Substitutions in a minibinder against a Moorena calcium-binding protein

Target, a calcium-binding protein from Moorena (possibly a single domain): MPGESFGNNQLNGNGGNDIINGGNGDDVLNGGSEADTIVSNDGDDLLNGNGGNDILASLGGNNTLTGSSDSEIFNVGDGDDIIFGNGGDDTIFSGEGLDQVFLGTGAAEVFLSTGEGFDTIYNFDLNQATFELGSGLDFGSLDFSDTSQGVEIASNGDLLAVVVGVQASQIDNPNFFI

Starting binder: SEELLFTVPFPEQYFEKNLAHLREIREQNPDDSSLVVEENSAVLRIGEYRMEIVLDDEGVVYLTAYRR

Co-folded model of the target and the binder:
């Protein structure tokens, strides 16, 4: 299993269940097959799960996290991050910042919470995807507004998400919120 | 002793999802791992690594990894 290093690195787990720590610096981390745990700290990192049900976590910086058609857990910290779920039953905790989340077909769960920034969500599967509401939020507290981009979801003036390509009439429904 | 590799916080709701991840690793390594599960924590040992999840009193789940 590859370990932590300093500077800009490329770490590959390949097969097996790998624990990959990119450390600081701008890193490229690849899990490979099977369930991997891939973590980077600061820096602008590229994390690839590639296959298996992975955990992909970055703690800071502007990162790009790419899953597969399997079920991944994404945790991005602060910063402006990009998440490619690529389908599957993903779980997405995007933190603060201006994040872009590309889901795909499947029962993805996107965690919404108050804080600085908001998520822009693409390819929301109206048949299977849902939102998990963080502390202090419930469906009744949400405001839905149609815009040219999609639906803005807010709570008490705090913009939580923009769901692209969707109208409020399609998503203003408690069944999407758990 | 052990070298801390990382600690990653998750919302309380993610305890079971993190636990499922550890269980999958355990199942894929039946001869080279062990998993101990308690009400608010779990510890996976695999090779030179120890991974733990802990749900604390503040409602935060910490995924932590160590290397021997």
């Amino acid at each position: 299993m590859p370990g932590e290093s300093f500077g800009n690195n490329q770490l590959n787990g390949n097969g097996g269940n790998d624990i990959i720590n990119g450390g600081n610096g701008d890193d490229v981390l690849n899990g490979g097959s099977e369930a991997d745990t891939i973590v980077s700290n600061d820096g602008d990192d590229l994390l690839n799960g590639n296959g298996g049900n992975d955990i992909l976590a970055s703690l800071g910086g502007n990162n790009t996290l790419t899953g597969s058609s399997d079920s991944e857990i994404f945790n991005v910290g602060d910063g402006d991050d990009i998440i490619f779920g690529n389908g599957g039953d993903d779980t997405i905790f995007s933190g603060e910042g201006l994040d872009q989340v590309f889901l795909g077909t499947g029962a993805a769960e996107v965690f919404l919470s108050t804080g600085e920034g908001f998520d822009t969500i693409y390819n929301f599967d109206l048949n299977q995807a849902t939102f998990e509401l963080g502390s202090g939020l419930d469906f009744g507290s949400l405001d839905f507004s149609d815009t040219s981009q999609g639906v803005e979801i807010a709570s008490n003036g705090d913009l939580l998400a923009v769901v692209v390509g969707v109208q409020a009439s399609q998503i203003d429904n408690p069944n999407f919120f758990i | 002793s052990e070298e801390l590799l990382f600690t990653v916080p998750f919302p309380e709701q993610y305890f079971e999802k993190n636990l499922a991840h550890l269980r999958e690793i355990r199942e894929q390594n039946p001869d080279d791992s062990s998993l101990v599960v308690e009400e608010n924590s779990a510890v996976l040992r695999i090779g030179e690594y120890r991974m733990e999840i802990v749900l604390d009193d503040e409602g935060v789940v910490y995924l932590t990894a160590y290397r021997r």

Every structure and every verdict on binding here comes from computation rather than experiment.

1. Problem: With the starting binder as the incumbent, how does a mutant carrying Y14H and M51N fare? Solution: It ranks worse and is dropped. In the helix, Y14 lies against target I73, T91, F93 and F111, whereas histidine keeps only T91 and hydrogen-bonds to target E132, which binder Q13 stops touching. In strand 4, M51 covers target I19 and T37, but asparagine merely grazes I19. Both substitutions give up nonpolar packing, the likely cost.

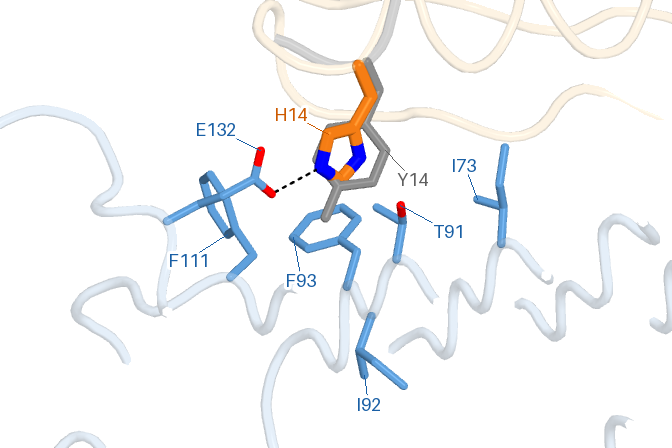
Y14H near target I73, T91, F93, F111 and E132, with the old side chain gray, the new one orange and target residues blue. Dashes in these pictures mark polar contacts in a single prediction; only those that persist from model to model count as bonds in the text.

2. Problem: What follows from F6S in strand 1 and E24Q in the helix? Solution: The mutant ranks far worse, so the incumbent stays. F6 had covered target I19, N21, T37 and V39, while E24 touched target A35 and hydrogen-bonded to N53. The mutant cannot be placed reliably, leaving its contacts unknown. Losing the large ring is a plausible cause, though E24Q may contribute.

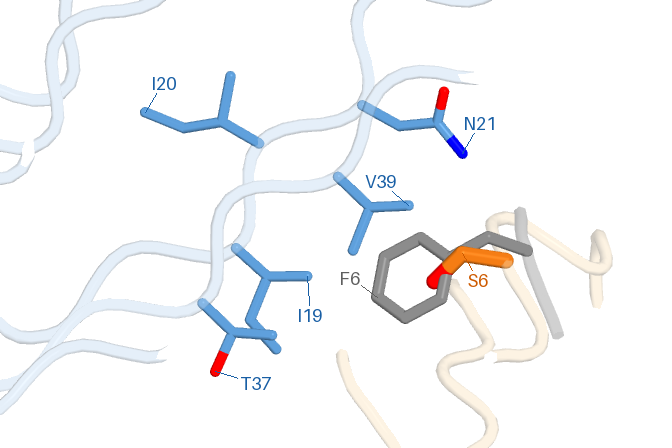
F6S beside target I19, N21, T37 and V39.

3. Problem: How do N18L in the helix and V61T in strand 5 compare? Solution: This pair ranks better and becomes the incumbent. Leucine, like asparagine before it, only brushes target I55 and I73, and neither residue at binder position 61 makes a lasting contact. A nonpolar side chain may suit those isoleucines, but the contacts do not explain the gain.

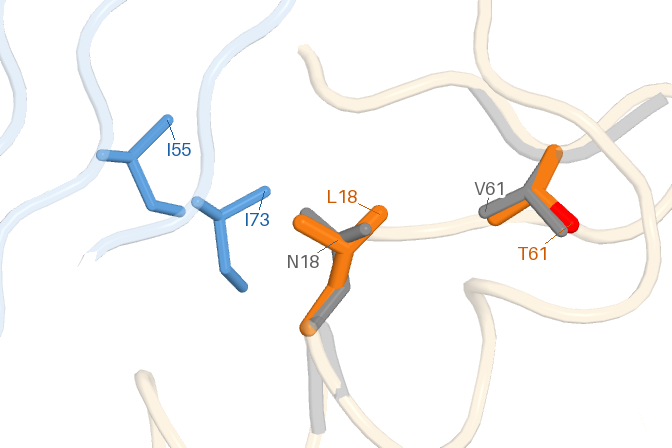
N18L and V61T, with target I55 and I73.

4. Problem: What happens with the helix substitutions Y14F and L18I? Solution: The mutant ranks better, and both are carried forward. In the incumbent, Y14 touches target I73, T91 and F93; phenylalanine, lacking the hydroxyl, also reaches F111. I18 settles against target I55, which leucine only skimmed. Closer nonpolar packing seems to outweigh the loss of binder L63's contact with I55 and binder Q13's hydrogen bond to target E132.

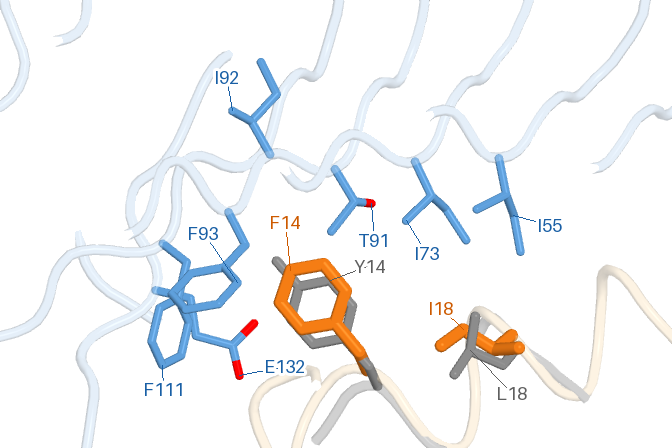
Y14F and L18I among target I55, I73, T91, F93 and F111.

5. Problem: How does methionine serve at two sites, in F6M and I18M? Solution: It ranks far worse, and neither substitution is kept. M6 holds target V39 but loses I19 and N21. M18 still meets target I55, and binder L63 regains it. The contacts point toward position 6, where a flexible chain covers less than a flat ring, although the substitutions are not tested separately.

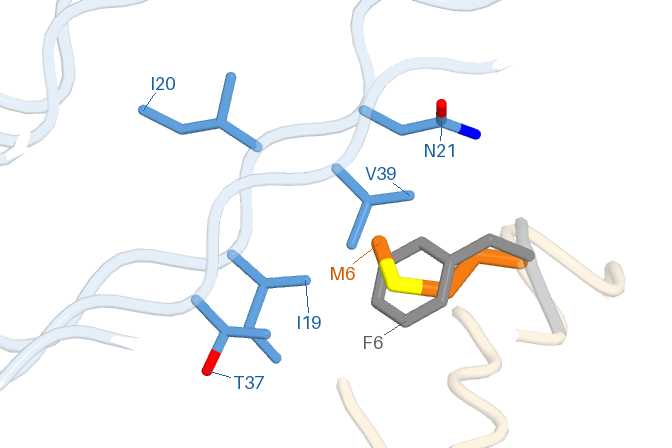
F6M with target I19, N21 and V39.

6. Problem: What do P11Y in strand 1 and Q28Y in the helix do? Solution: The incumbent holds, as this mutant ranks far worse. Tyrosine retains proline's contacts with target F93 and F111, but may remove useful backbone rigidity. Y28 loses glutamine's hydrogen bond to target N17 and only grazes N17 and E34. Binder H21 also loses its bond to the target D36 backbone, while binder Q13 gains one to target E132.

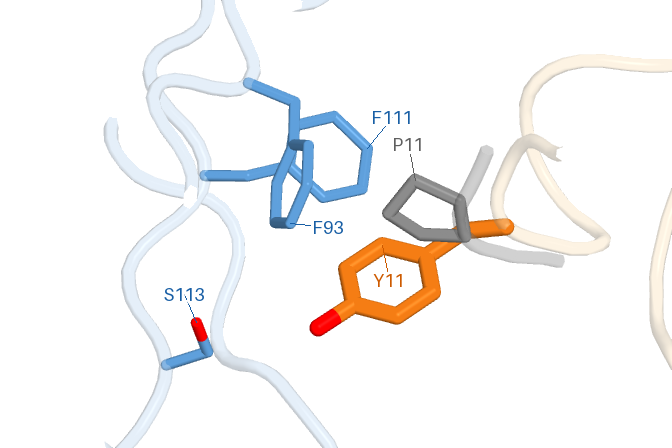
P11Y next to target F93 and F111.

7. Problem: Where does a mutant with Q13E and H21L, both helical, stand? Solution: It ranks far worse and is discarded. H21 hydrogen-bonds to target T37 and the backbones of D36 and N53, while touching A35, D54 and I55. Leucine cannot form such bonds and simply rests on N53 and I55. E13 loses target F111 and puts negative charge beside target E132. Lost bonds and repulsion could both hurt.

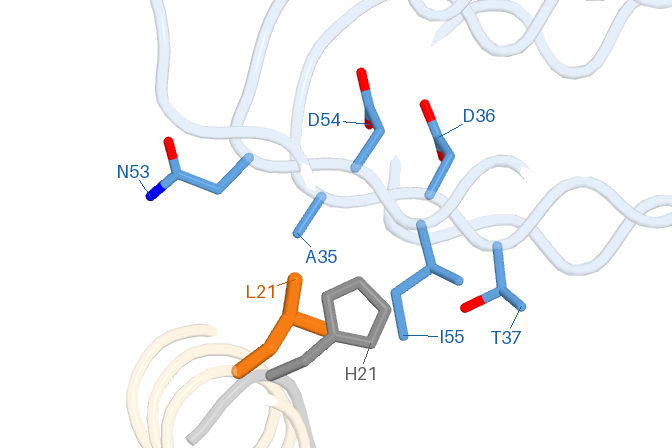
H21L amid target A35, D36, T37, N53, D54 and I55.

8. Problem: What comes of L5T in strand 1 with Q13Y? Solution: The ranking is about the same, leaving the incumbent in place. Threonine preserves leucine's contact and backbone hydrogen bond with target N21, a bond that needs no particular side chain. Y13 keeps target E132 and trades F111 for packing and a hydrogen bond with E109, apparently an even exchange.

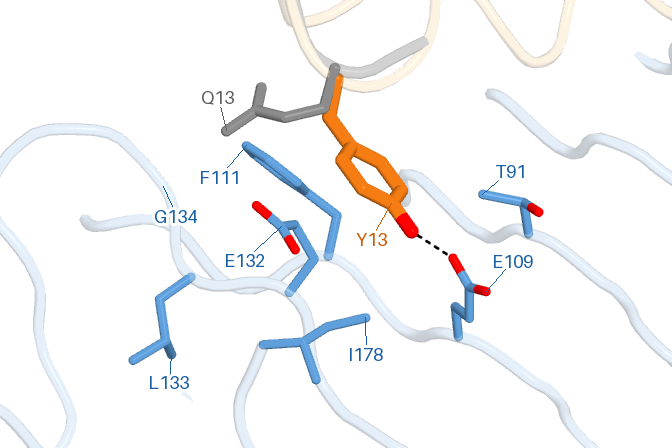
Q13Y near target E109, F111 and E132.

9. Problem: How does F6W perform alongside E24D? Solution: This mutant ranks worse and is set aside. Tryptophan keeps phenylalanine's contacts and adds target T37, yet backbone bonds from binder L5 to target N21 and binder H21 to target D36 disappear. The shorter D24 loses target A35 and its hydrogen bond to N53. Extra bulk may shift the binder, or shorter reach may be responsible.

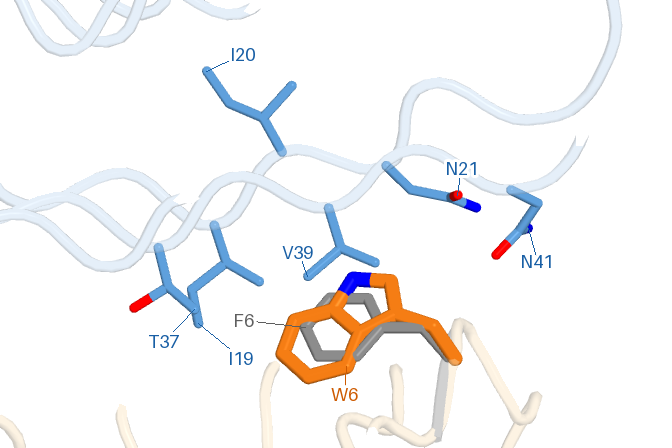
F6W against target I19, N21, T37 and V39.

10. Problem: What is the effect of E3R in strand 1 with Q28N? Solution: The mutant ranks level with the incumbent, which is retained. R3 removes a negative charge near target E4 but finds no steady partner. N28 loses the hydrogen bond to target N17, and binder H21 gains packing on target D36. These effects may cancel, or each may be minor.

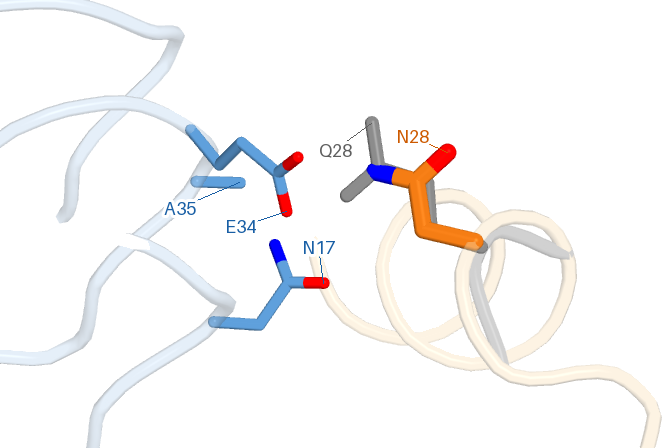
Q28N beside target N17, E34 and A35.

11. Problem: How do E16D in the helix and Y49D in strand 4 fare? Solution: Together they rank better, giving a new incumbent. Binder position 16 has no stable contact before or after. D49 keeps target I19 but gives up tyrosine's packing and hydrogen bond with target M1, while binder R67 gains a bond to the I19 backbone. The smaller, acidic side chain may help position R67, though neither substitution is isolated.

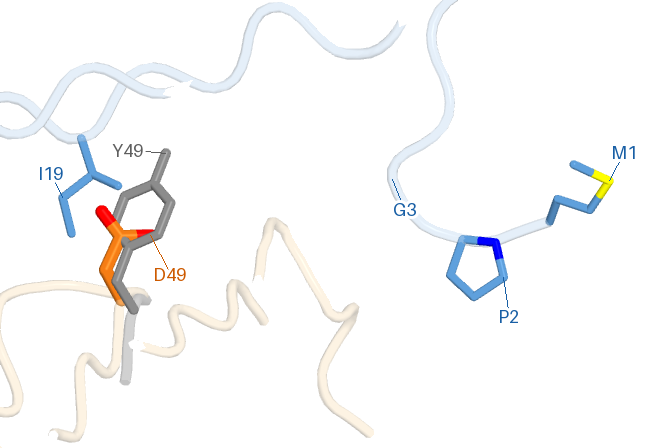
Y49D with target M1, P2, G3 and I19.

12. Problem: Does R23E in the helix, with N40R in a loop, alter the ranking? Solution: It stays essentially unchanged, as does the incumbent. Neither binder position consistently touches the target before or after, which probably explains why these charge changes matter little.

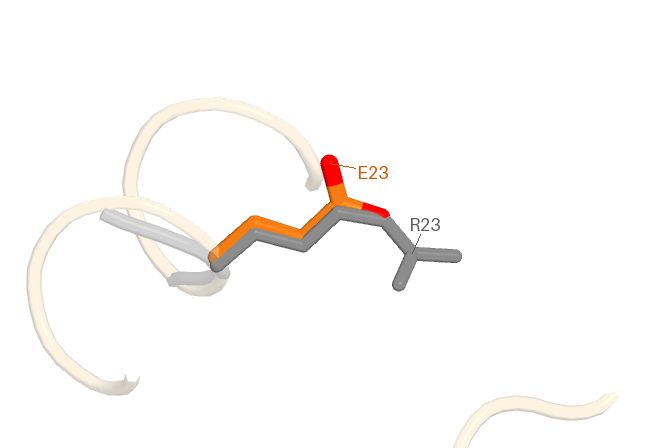
R23E, with no target residue close enough to draw.

13. Problem: What results from F10H in strand 1 and I18V? Solution: The mutant ranks far worse and is not adopted. H10 keeps phenylalanine's contact with target N75 and adds a hydrogen bond, and V18 still touches target I55. However, binder F6 loses target N21, and binder H21 loses its bond to the target D36 backbone. Smaller or more polar side chains may seat the binder less snugly.

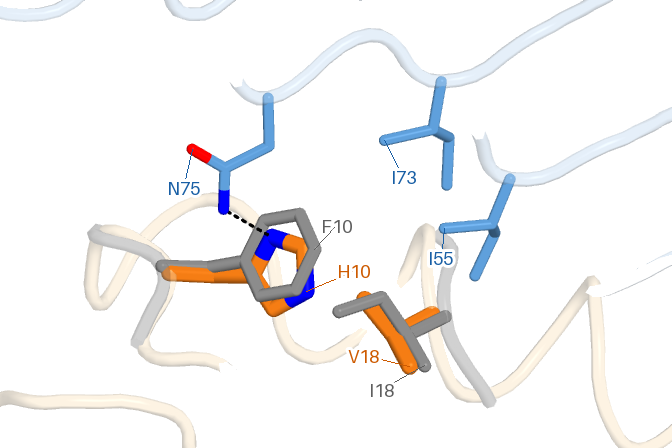
F10H and I18V with target I55, I73 and N75.

14. Problem: What about N40R paired with T64S in strand 5? Solution: The two designs rank about equally, and the incumbent remains. Neither the old nor the new side chains engage the target steadily, consistent with tolerant positions outside the interface.

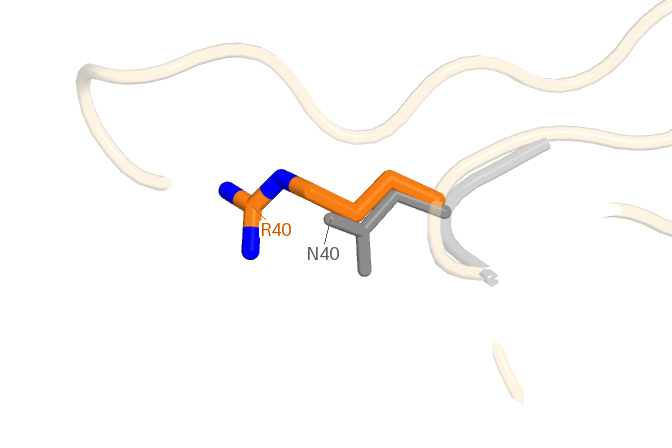
N40R, with no target residue near enough to show.

15. Problem: How do the helix substitutions L22F and R23K compare? Solution: The ranking hardly moves, so neither is kept. Both binder positions lack lasting target contacts in either design, so the added ring apparently has nothing on the target to cover.

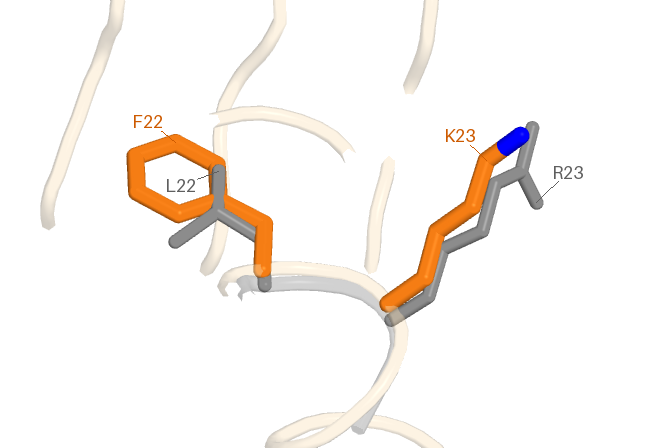
L22F and R23K, with no target residue within drawing range.

The best design overall is mutant 11, which carries Y14F, E16D, N18I, Y49D and V61T. It ranks far better than the start and has a confidently predicted interface.

Final binder: SEELLFTVPFPEQFFDKILAHLREIREQNPDDSSLVVEENSAVLRIGEDRMEIVLDDEGVTYLTAYRR

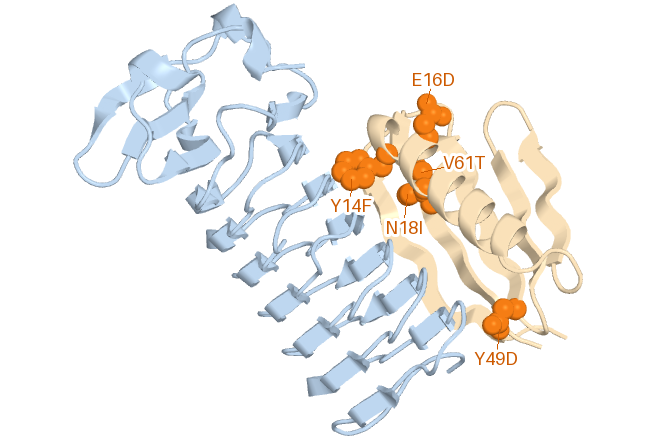
The final complex, with the target pale blue, the binder pale orange and side chains that differ from the start as orange spheres.

The predictions favor nonpolar cover for the target's strands: binder F6 over target I19, N21 and V39; V8 over V39, A57 and L59; P11 and F14 over F93 and F111; I18 over I55; and M51 over I19 and T37. They also favor keeping binder F10 against target N75.

The favored polar anchors are binder H21, bonded to target T37, D36 and N53, and binder E24, long enough to reach N53. Binder K17 pairs with target E109, and binder Q28 and N29 bond to target N17. Backbone bonds link binder L5 and P9 to target N21 and N75, while binder R67 reaches the target I19 backbone when position 49 is aspartate.

Because substitutions come in pairs, individual blame remains an inference. With that limit, the predictions argue against replacing binder F6, P11 or H21, making positions 10, 14 or 51 more polar, shortening E24, or placing an acid beside target E132. An added hydrogen bond does not by itself ensure a better rank.